Nanobody replacements against a bacterial DUF1330 domain-containing protein

An arginine on a strand of this bacterial DUF1330 domain-containing protein marked the binding site, flanked by a helix and loops. The binder was a 126-residue nanobody, numbered sequentially along its chain. All structures and outcomes here were computed, and none was measured.

Target: MGAYVIVDIEVHNREKYPEYLAQITPTVYACGGRYWVRGAQAEVVSGQWQPKRLVVMEFPSVEVARHWATCAEYAPIHALRNAYASANMIIVEGSVDFSG

Starting nanobody: QVQLQESGGGLVQAGGSLRLSCAASERTISKYSMGWFRQGPGKEREFAAAITSKGGTAYYADSVKGRFTISRDNDKNTVYLQMNSLKPDDTAVYYCAALAVPLAGALYEDIDYEYWGQGTQVTVSS

In silico complex, binder last:
Amino acid sequence: MGAYVIVDIEVHNREKYPEYLAQITPTVYACGGRYWVRGAQAEVVSGQWQPKRLVVMEFPSVEVARHWATCAEYAPIHALRNAYASANMIIVEGSVDFSG
Amino acid sequence: QVQLQESGGGLVQAGGSLRLSCAASERTISKYSMGWFRQGPGKEREFAAAITSKGGTAYYADSVKGRFTISRDNDKNTVYLQMNSLKPDDTAVYYCAALAVPLAGALYEDIDYEYWGQGTQVTVSS
Repeated sequence: MGAYVIVDIEVHNREKYPEYLAQITPTVYACGGRYWVRGAQAEVVSGQWQPKRLVVMEFPSVEVARHWATCAEYAPIHALRNAYASANMIIVEGSVDFSG
Repeated sequence: QVQLQESGGGLVQAGGSLRLSCAASERTISKYSMGWFRQGPGKEREFAAAITSKGGTAYYADSVKGRFTISRDNDKNTVYLQMNSLKPDDTAVYYCAALAVPLAGALYEDIDYEYWGQGTQVTVSS
């Protein structure tokens, strides 16, 4: 089963944020991941959640997603994100839609 | 890793034409989608045009459609922006940018581009 990493990001340093993107993007692909959403404007249909910048990534498994998010090798790159932005990141296990 | 240098800016009369170039110092830009953004006086930076890494499909902001043409020459590691029928409102610093992620939605947003040039000034006089 695939897994999704969903991030809601508020960017504080727009001038330096590309430095993080340049470093983190290859790590997603190196782990067999791919992007489904990166920064597209979200339309709020209901509720009080007002997302700033949404990123949705897919990884081959929860184990791979967790490794990508927490491993020592990528920790300095995640630290760049934390220096330039505030983020809420979750991992969600994916399912196959059997209806169709 | 990818360093981008814009050129071709300058002063031009309204109705005139100008061609911007964006040269990459990296081995090849064929892996990247490329975009042009612009920032007018007192305005936020906005999307102008982009061209995908694969297929070479071009996308344009509504304000420039029919007047601007983006193209790429992967052999020369260069992207071009041909600007015709220029208007005073086109006055801006024009930036070239590179994007490694193959998402059409990411082409339009400056925050999604990994590498940026320093910009070239275009001034359109009335």

The starting design was the first baseline and bound mainly through CDR3 in the model. Every replacement was in the binder, and in CDR3 unless noted.

1. Isoleucine 111 to proline with tyrosine 115 to methionine ranked far worse. Ile111 had packed against target Val11, Arg14, Tyr17 and Arg53, and Tyr115 against target Ala22. No reliable pose emerged. Proline may have distorted the loop, but neither replacement was isolated.

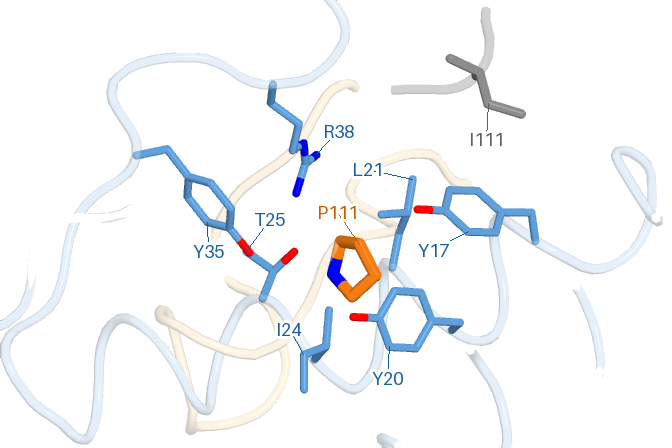
Isoleucine 111 to proline, overlaid on the baseline pose near target Tyr17, Leu21 and Arg38, with the old side chain gray, the new orange and target residues blue. Dashes in these pictures mark polar contacts in a single prediction; only those that persist from model to model count as bonds in the text.

2. Isoleucine 111 to leucine left predicted affinity about unchanged. Leu111 still packed against target Val11 and Arg14, but exchanged packing on Tyr17 and Arg53 for a hydrogen bond from its backbone to Arg53. The trade appeared even, and the baseline stayed.

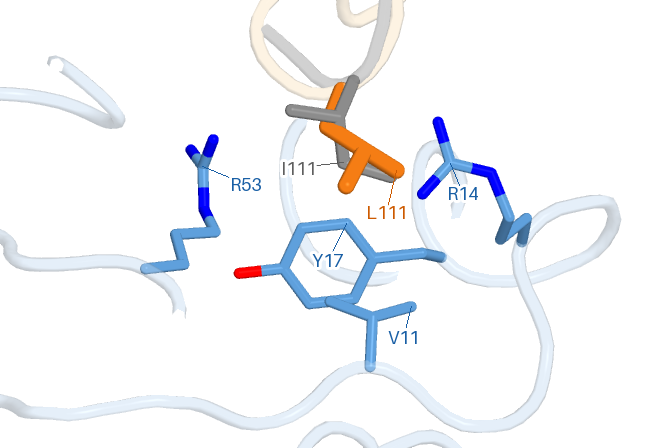
Isoleucine 111 to leucine beside target Val11, Arg14, Tyr17 and Arg53.

3. Leucine 103 to phenylalanine, aspartate 110 to asparagine and aspartate 112 to proline ranked far worse, with no dependable pose. Leu103 had lain along target Tyr35 through Arg38. The candidate removed the charges pairing Asp110 with target Arg14 and Asp112 with Arg38 and Arg53, while proline probably constrained the backbone.

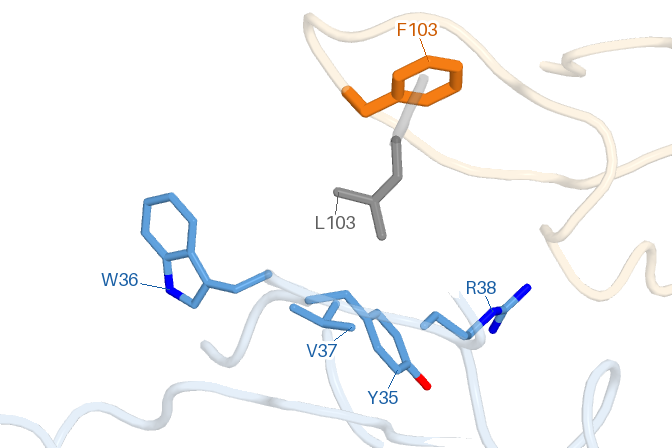
Leucine 103 to phenylalanine, overlaid on the baseline pose along target Tyr35 through Arg38.

4. Glutamate 114 to alanine with tyrosine 115 to methionine gave much lower predicted affinity. Glu114 had packed on target Leu21 and Ala22, hydrogen-bonded to Thr25 and formed a salt bridge with Arg38. Alanine could supply neither polar contact, but without a credible pose, its effect could not be separated from methionine's.

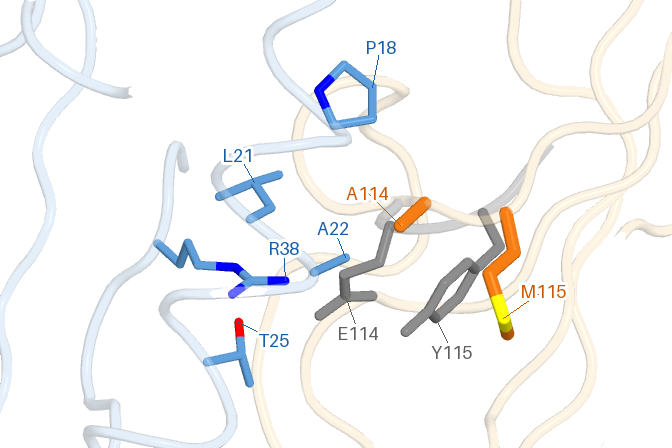
Glutamate 114 to alanine and tyrosine 115 to methionine, overlaid on the baseline pose near target Leu21, Ala22, Thr25 and Arg38.

5. Leucine 103 to threonine with tyrosine 115 to threonine was expected to reduce affinity sharply. The complex could not be modelled with confidence. Small, polar threonines plausibly offered too little surface to the target's Tyr35 strand and helical Ala22.

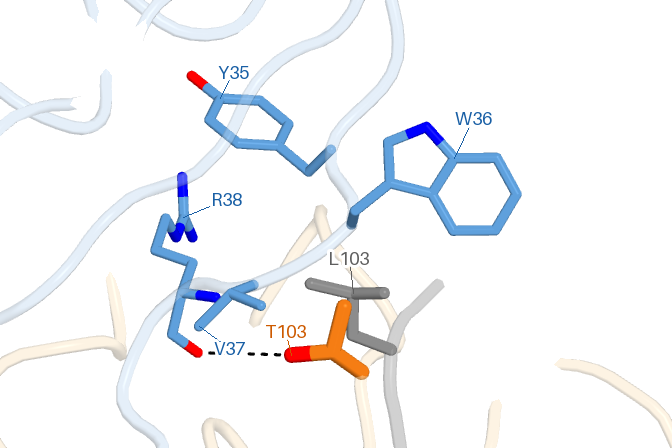
Leucine 103 to threonine beside target Tyr35, Trp36, Val37 and Arg38.

6. Proline 102 to glycine, leucine 103 to glutamate and glutamate 114 to lysine ranked worse. Pro102 had only grazed target Tyr29, and none of the new residues held a steady contact. Lysine may have been repelled by target Arg38. The pose shifted: binder Val101 lost target Tyr35 and Arg38, which binder Ala104 picked up.

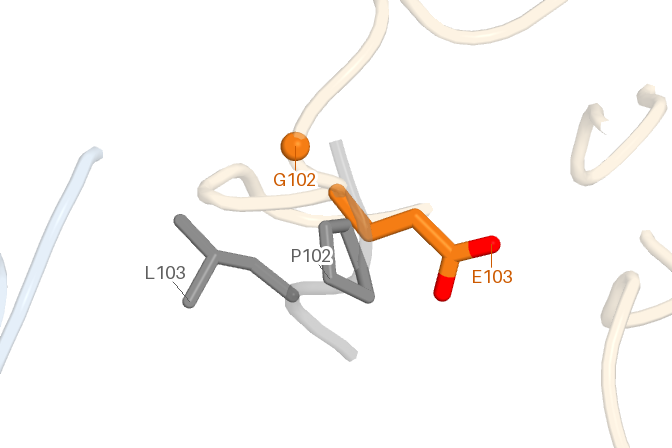
Leucine 103 to glutamate and proline 102 to glycine, with the old binder overlaid on the new pose and no target residue near enough to draw.

7. Predicted affinity was lower for leucine 99 to isoleucine with alanine 106 to valine. Both original residues had brushed target Arg38, and only Ile99 still did. Elsewhere, binder Leu103, Glu114 and framework Trp116 lost contacts with target Trp36, Thr25 and Pro18, respectively. The β-branched side chains may have reshaped the loop.

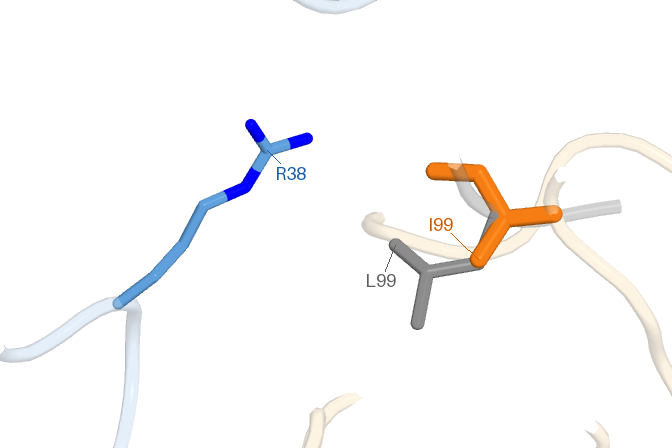
Leucine 99 to isoleucine beside target Arg38.

8. Aspartate 112 to asparagine ranked better and became the baseline. Asn112 gave up the salt bridges to target Arg38 and Arg53, but kept its packing on Arg38 and its own backbone's hydrogen bond to that residue. It added hydrogen bonds to Arg53 and the Arg38 backbone. An amide can donate as well as accept, which probably outweighed the lost charge and binder Leu103's lost contact with target Trp36.

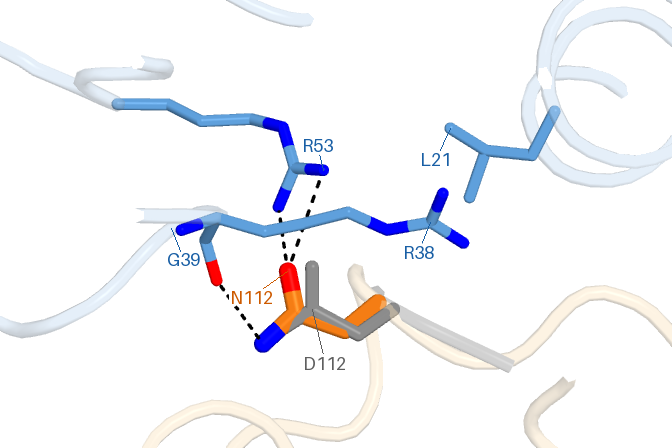
Aspartate 112 to asparagine among target Leu21, Arg38, Gly39 and Arg53.

9. Tyrosine 113 to lysine ranked far worse. Tyr113 had only skimmed target Pro18 and Leu21, yet the candidate adopted a different pose, with no lasting contact from Lys113. Such light contacts did not explain the drop; the ring may have supported the loop's shape.

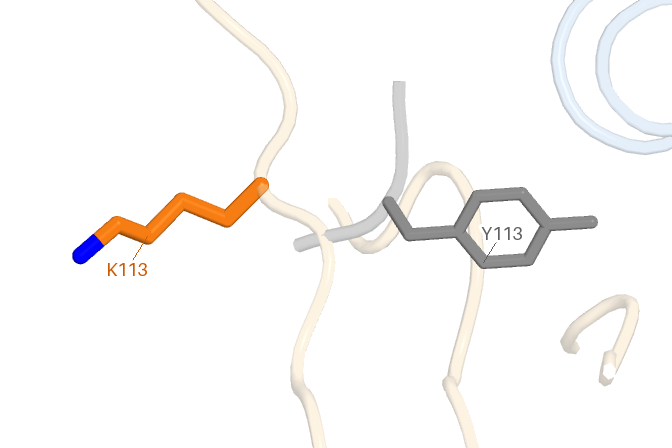
Tyrosine 113 to lysine, with the old binder overlaid on the new pose and no target residue close enough to show.

10. Leucine 99 to aspartate, isoleucine 111 to leucine and glutamate 114 to alanine were together expected to enhance affinity, and were carried forward. Asp99 formed a salt bridge with target Arg38, apparently taking over from Glu114, while Ala114 retained packing on target Leu21 and Ala22. Leu111 kept isoleucine's partners and added a hydrogen bond from its backbone to target Arg53. Binder Ala106 and Tyr108 also reached target Ala40 and the Gln41 backbone, respectively. Credit belonged to the combination.

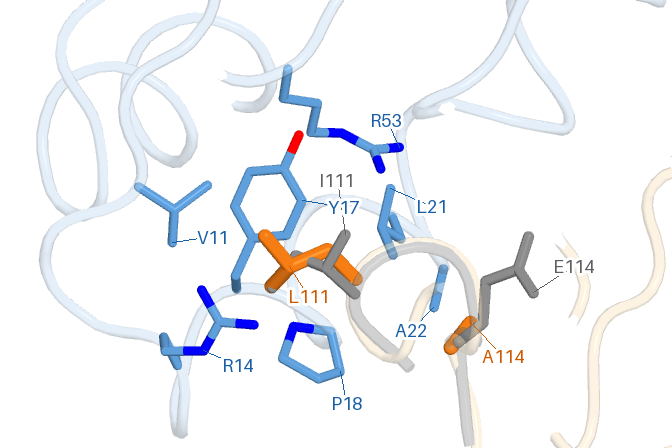
Isoleucine 111 to leucine and glutamate 114 to alanine near target Val11, Tyr17, Leu21, Ala22 and Arg53.

11. Aspartate 99 to tyrosine, tyrosine 108 to phenylalanine and leucine 111 to phenylalanine gave far lower predicted affinity and no trustworthy pose. The candidate lacked the charge facing target Arg38 and the hydroxyl that could bond to the Gln41 backbone. Phe111 may also have crowded leucine's niche.

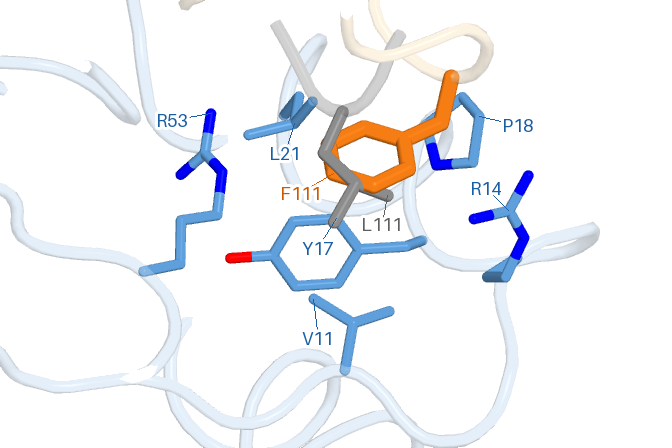
Leucine 111 to phenylalanine among target Val11, Arg14, Tyr17 and Arg53.

12. Proline 102 to methionine with glutamate 109 to tyrosine ranked far worse. Met102 lost the faint contact with target Tyr29, while Tyr109 packed on target Gly39 as glutamate had. Binder Ala106 and Tyr108 let go of target Ala40 and Gln41, suggesting that lost rigidity or added bulk had disturbed the loop.

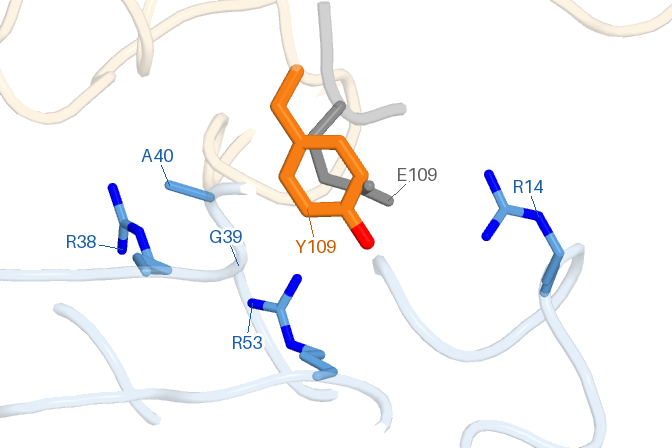
Glutamate 109 to tyrosine near target Arg38, Gly39 and Ala40.

13. With serine 33 to asparagine in CDR1 and glutamate 109 to asparagine, predicted affinity was higher, making this the baseline. Asn109 hydrogen-bonded to the backbone of target Gly39, where glutamate had merely packed, and binder Leu103 gained packing on target Arg38. Position 33 made no steady contact before or after, so Asn109 seemed the likelier contributor, though it was not tested alone.

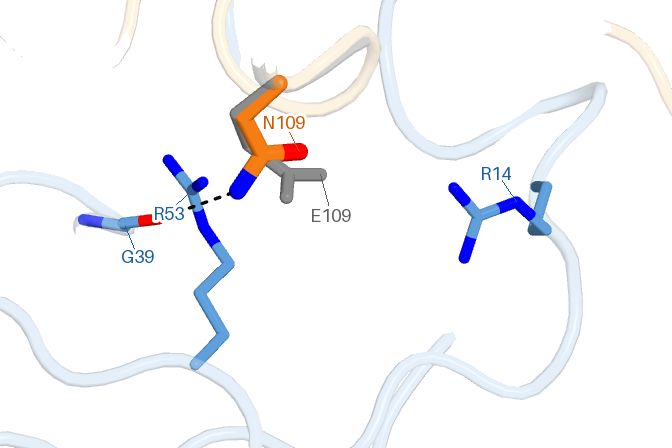
Glutamate 109 to asparagine beside target Arg14, Gly39 and Arg53.

14. Aspartate 99 to glycine with alanine 104 to proline was expected to reduce affinity greatly. The salt bridge to target Arg38 vanished, as did the bond from binder Asn112's backbone to it and binder Pro102's packing on target Tyr29. Position 104 held no steady contact in either form, though proline could have bent the loop.

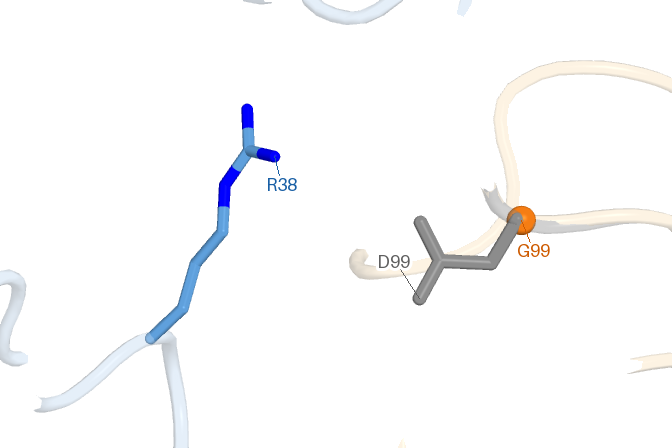
Aspartate 99 to glycine beside target Arg38.

15. Tyrosine 108 to phenylalanine, asparagine 112 to histidine and alanine 114 to tryptophan ranked far worse, leaving the pose uncertain. The replacements removed the hydroxyl facing target Gln41 and the amide between Arg38 and Arg53. Tryptophan was possibly too large against target Leu21 and Ala22.

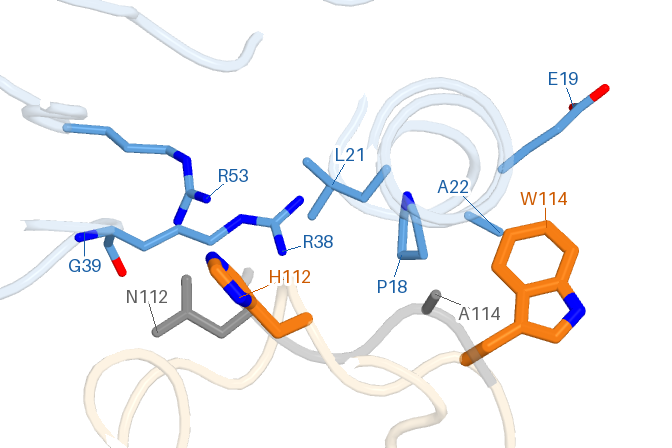
Asparagine 112 to histidine and alanine 114 to tryptophan near target Leu21, Ala22, Arg38 and Arg53.

16. Leucine 103 to arginine, asparagine 109 to histidine and alanine 114 to tyrosine yielded much lower predicted affinity, without a convincing pose. Arginine brought like charge to where leucine had packed on target Arg38. Histidine may have missed asparagine's bond to target Gly39, and tyrosine may have crowded the helix.

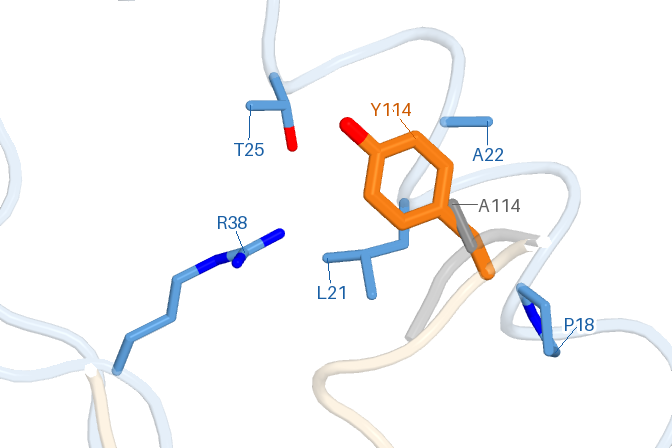
Alanine 114 to tyrosine near target Pro18, Leu21, Ala22, Thr25 and Arg38.

Candidate 13 was the best overall, ranking far better than the start with a confidently predicted interface. It carried Asn33, Asp99, Asn109, Leu111, Asn112 and Ala114.

Final nanobody: QVQLQESGGGLVQAGGSLRLSCAASERTISKYNMGWFRQGPGKEREFAAAITSKGGTAYYADSVKGRFTISRDNDKNTVYLQMNSLKPDDTAVYYCAADAVPLAGALYNDLNYAYWGQGTQVTVSS

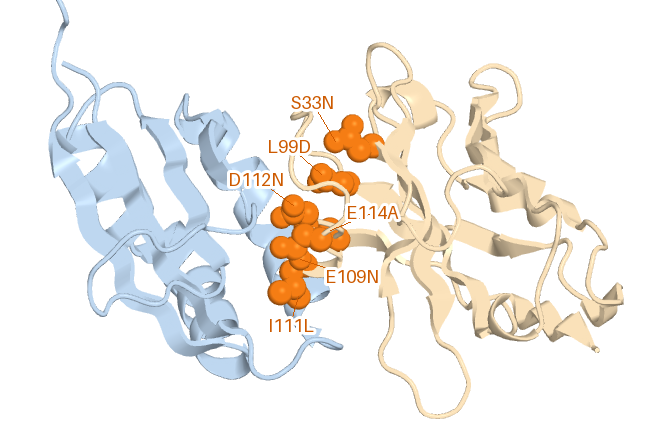
The final complex, with the target pale blue, the binder pale orange and side chains differing from the start as orange spheres.

The predictions favored surrounding target Arg38 with an acid at binder position 99, hydrophobic packing from Val101 and Leu103, and an amide at 112 that also reached target Arg53. Along the adjacent target loop, they favored Asn109 and Tyr108 bonding to the Gly39 and Gln41 backbones, and Ala106 against Ala40. Binder Asp110 paired with target Arg14, while leucine or isoleucine at 111 suited the niche by target Val11 and Tyr17. The target helix took binder Pro102, Ala114, Tyr115 and Trp116.

The predictions argued against replacing binder Tyr113 with lysine. Less certainly, since these replacements came in groups, they disfavored positive charge near target Arg38, new CDR3 prolines, aromatic bulk at binder positions 109, 111 and 114, and giving up Pro102, Leu103, Tyr108 or Tyr115.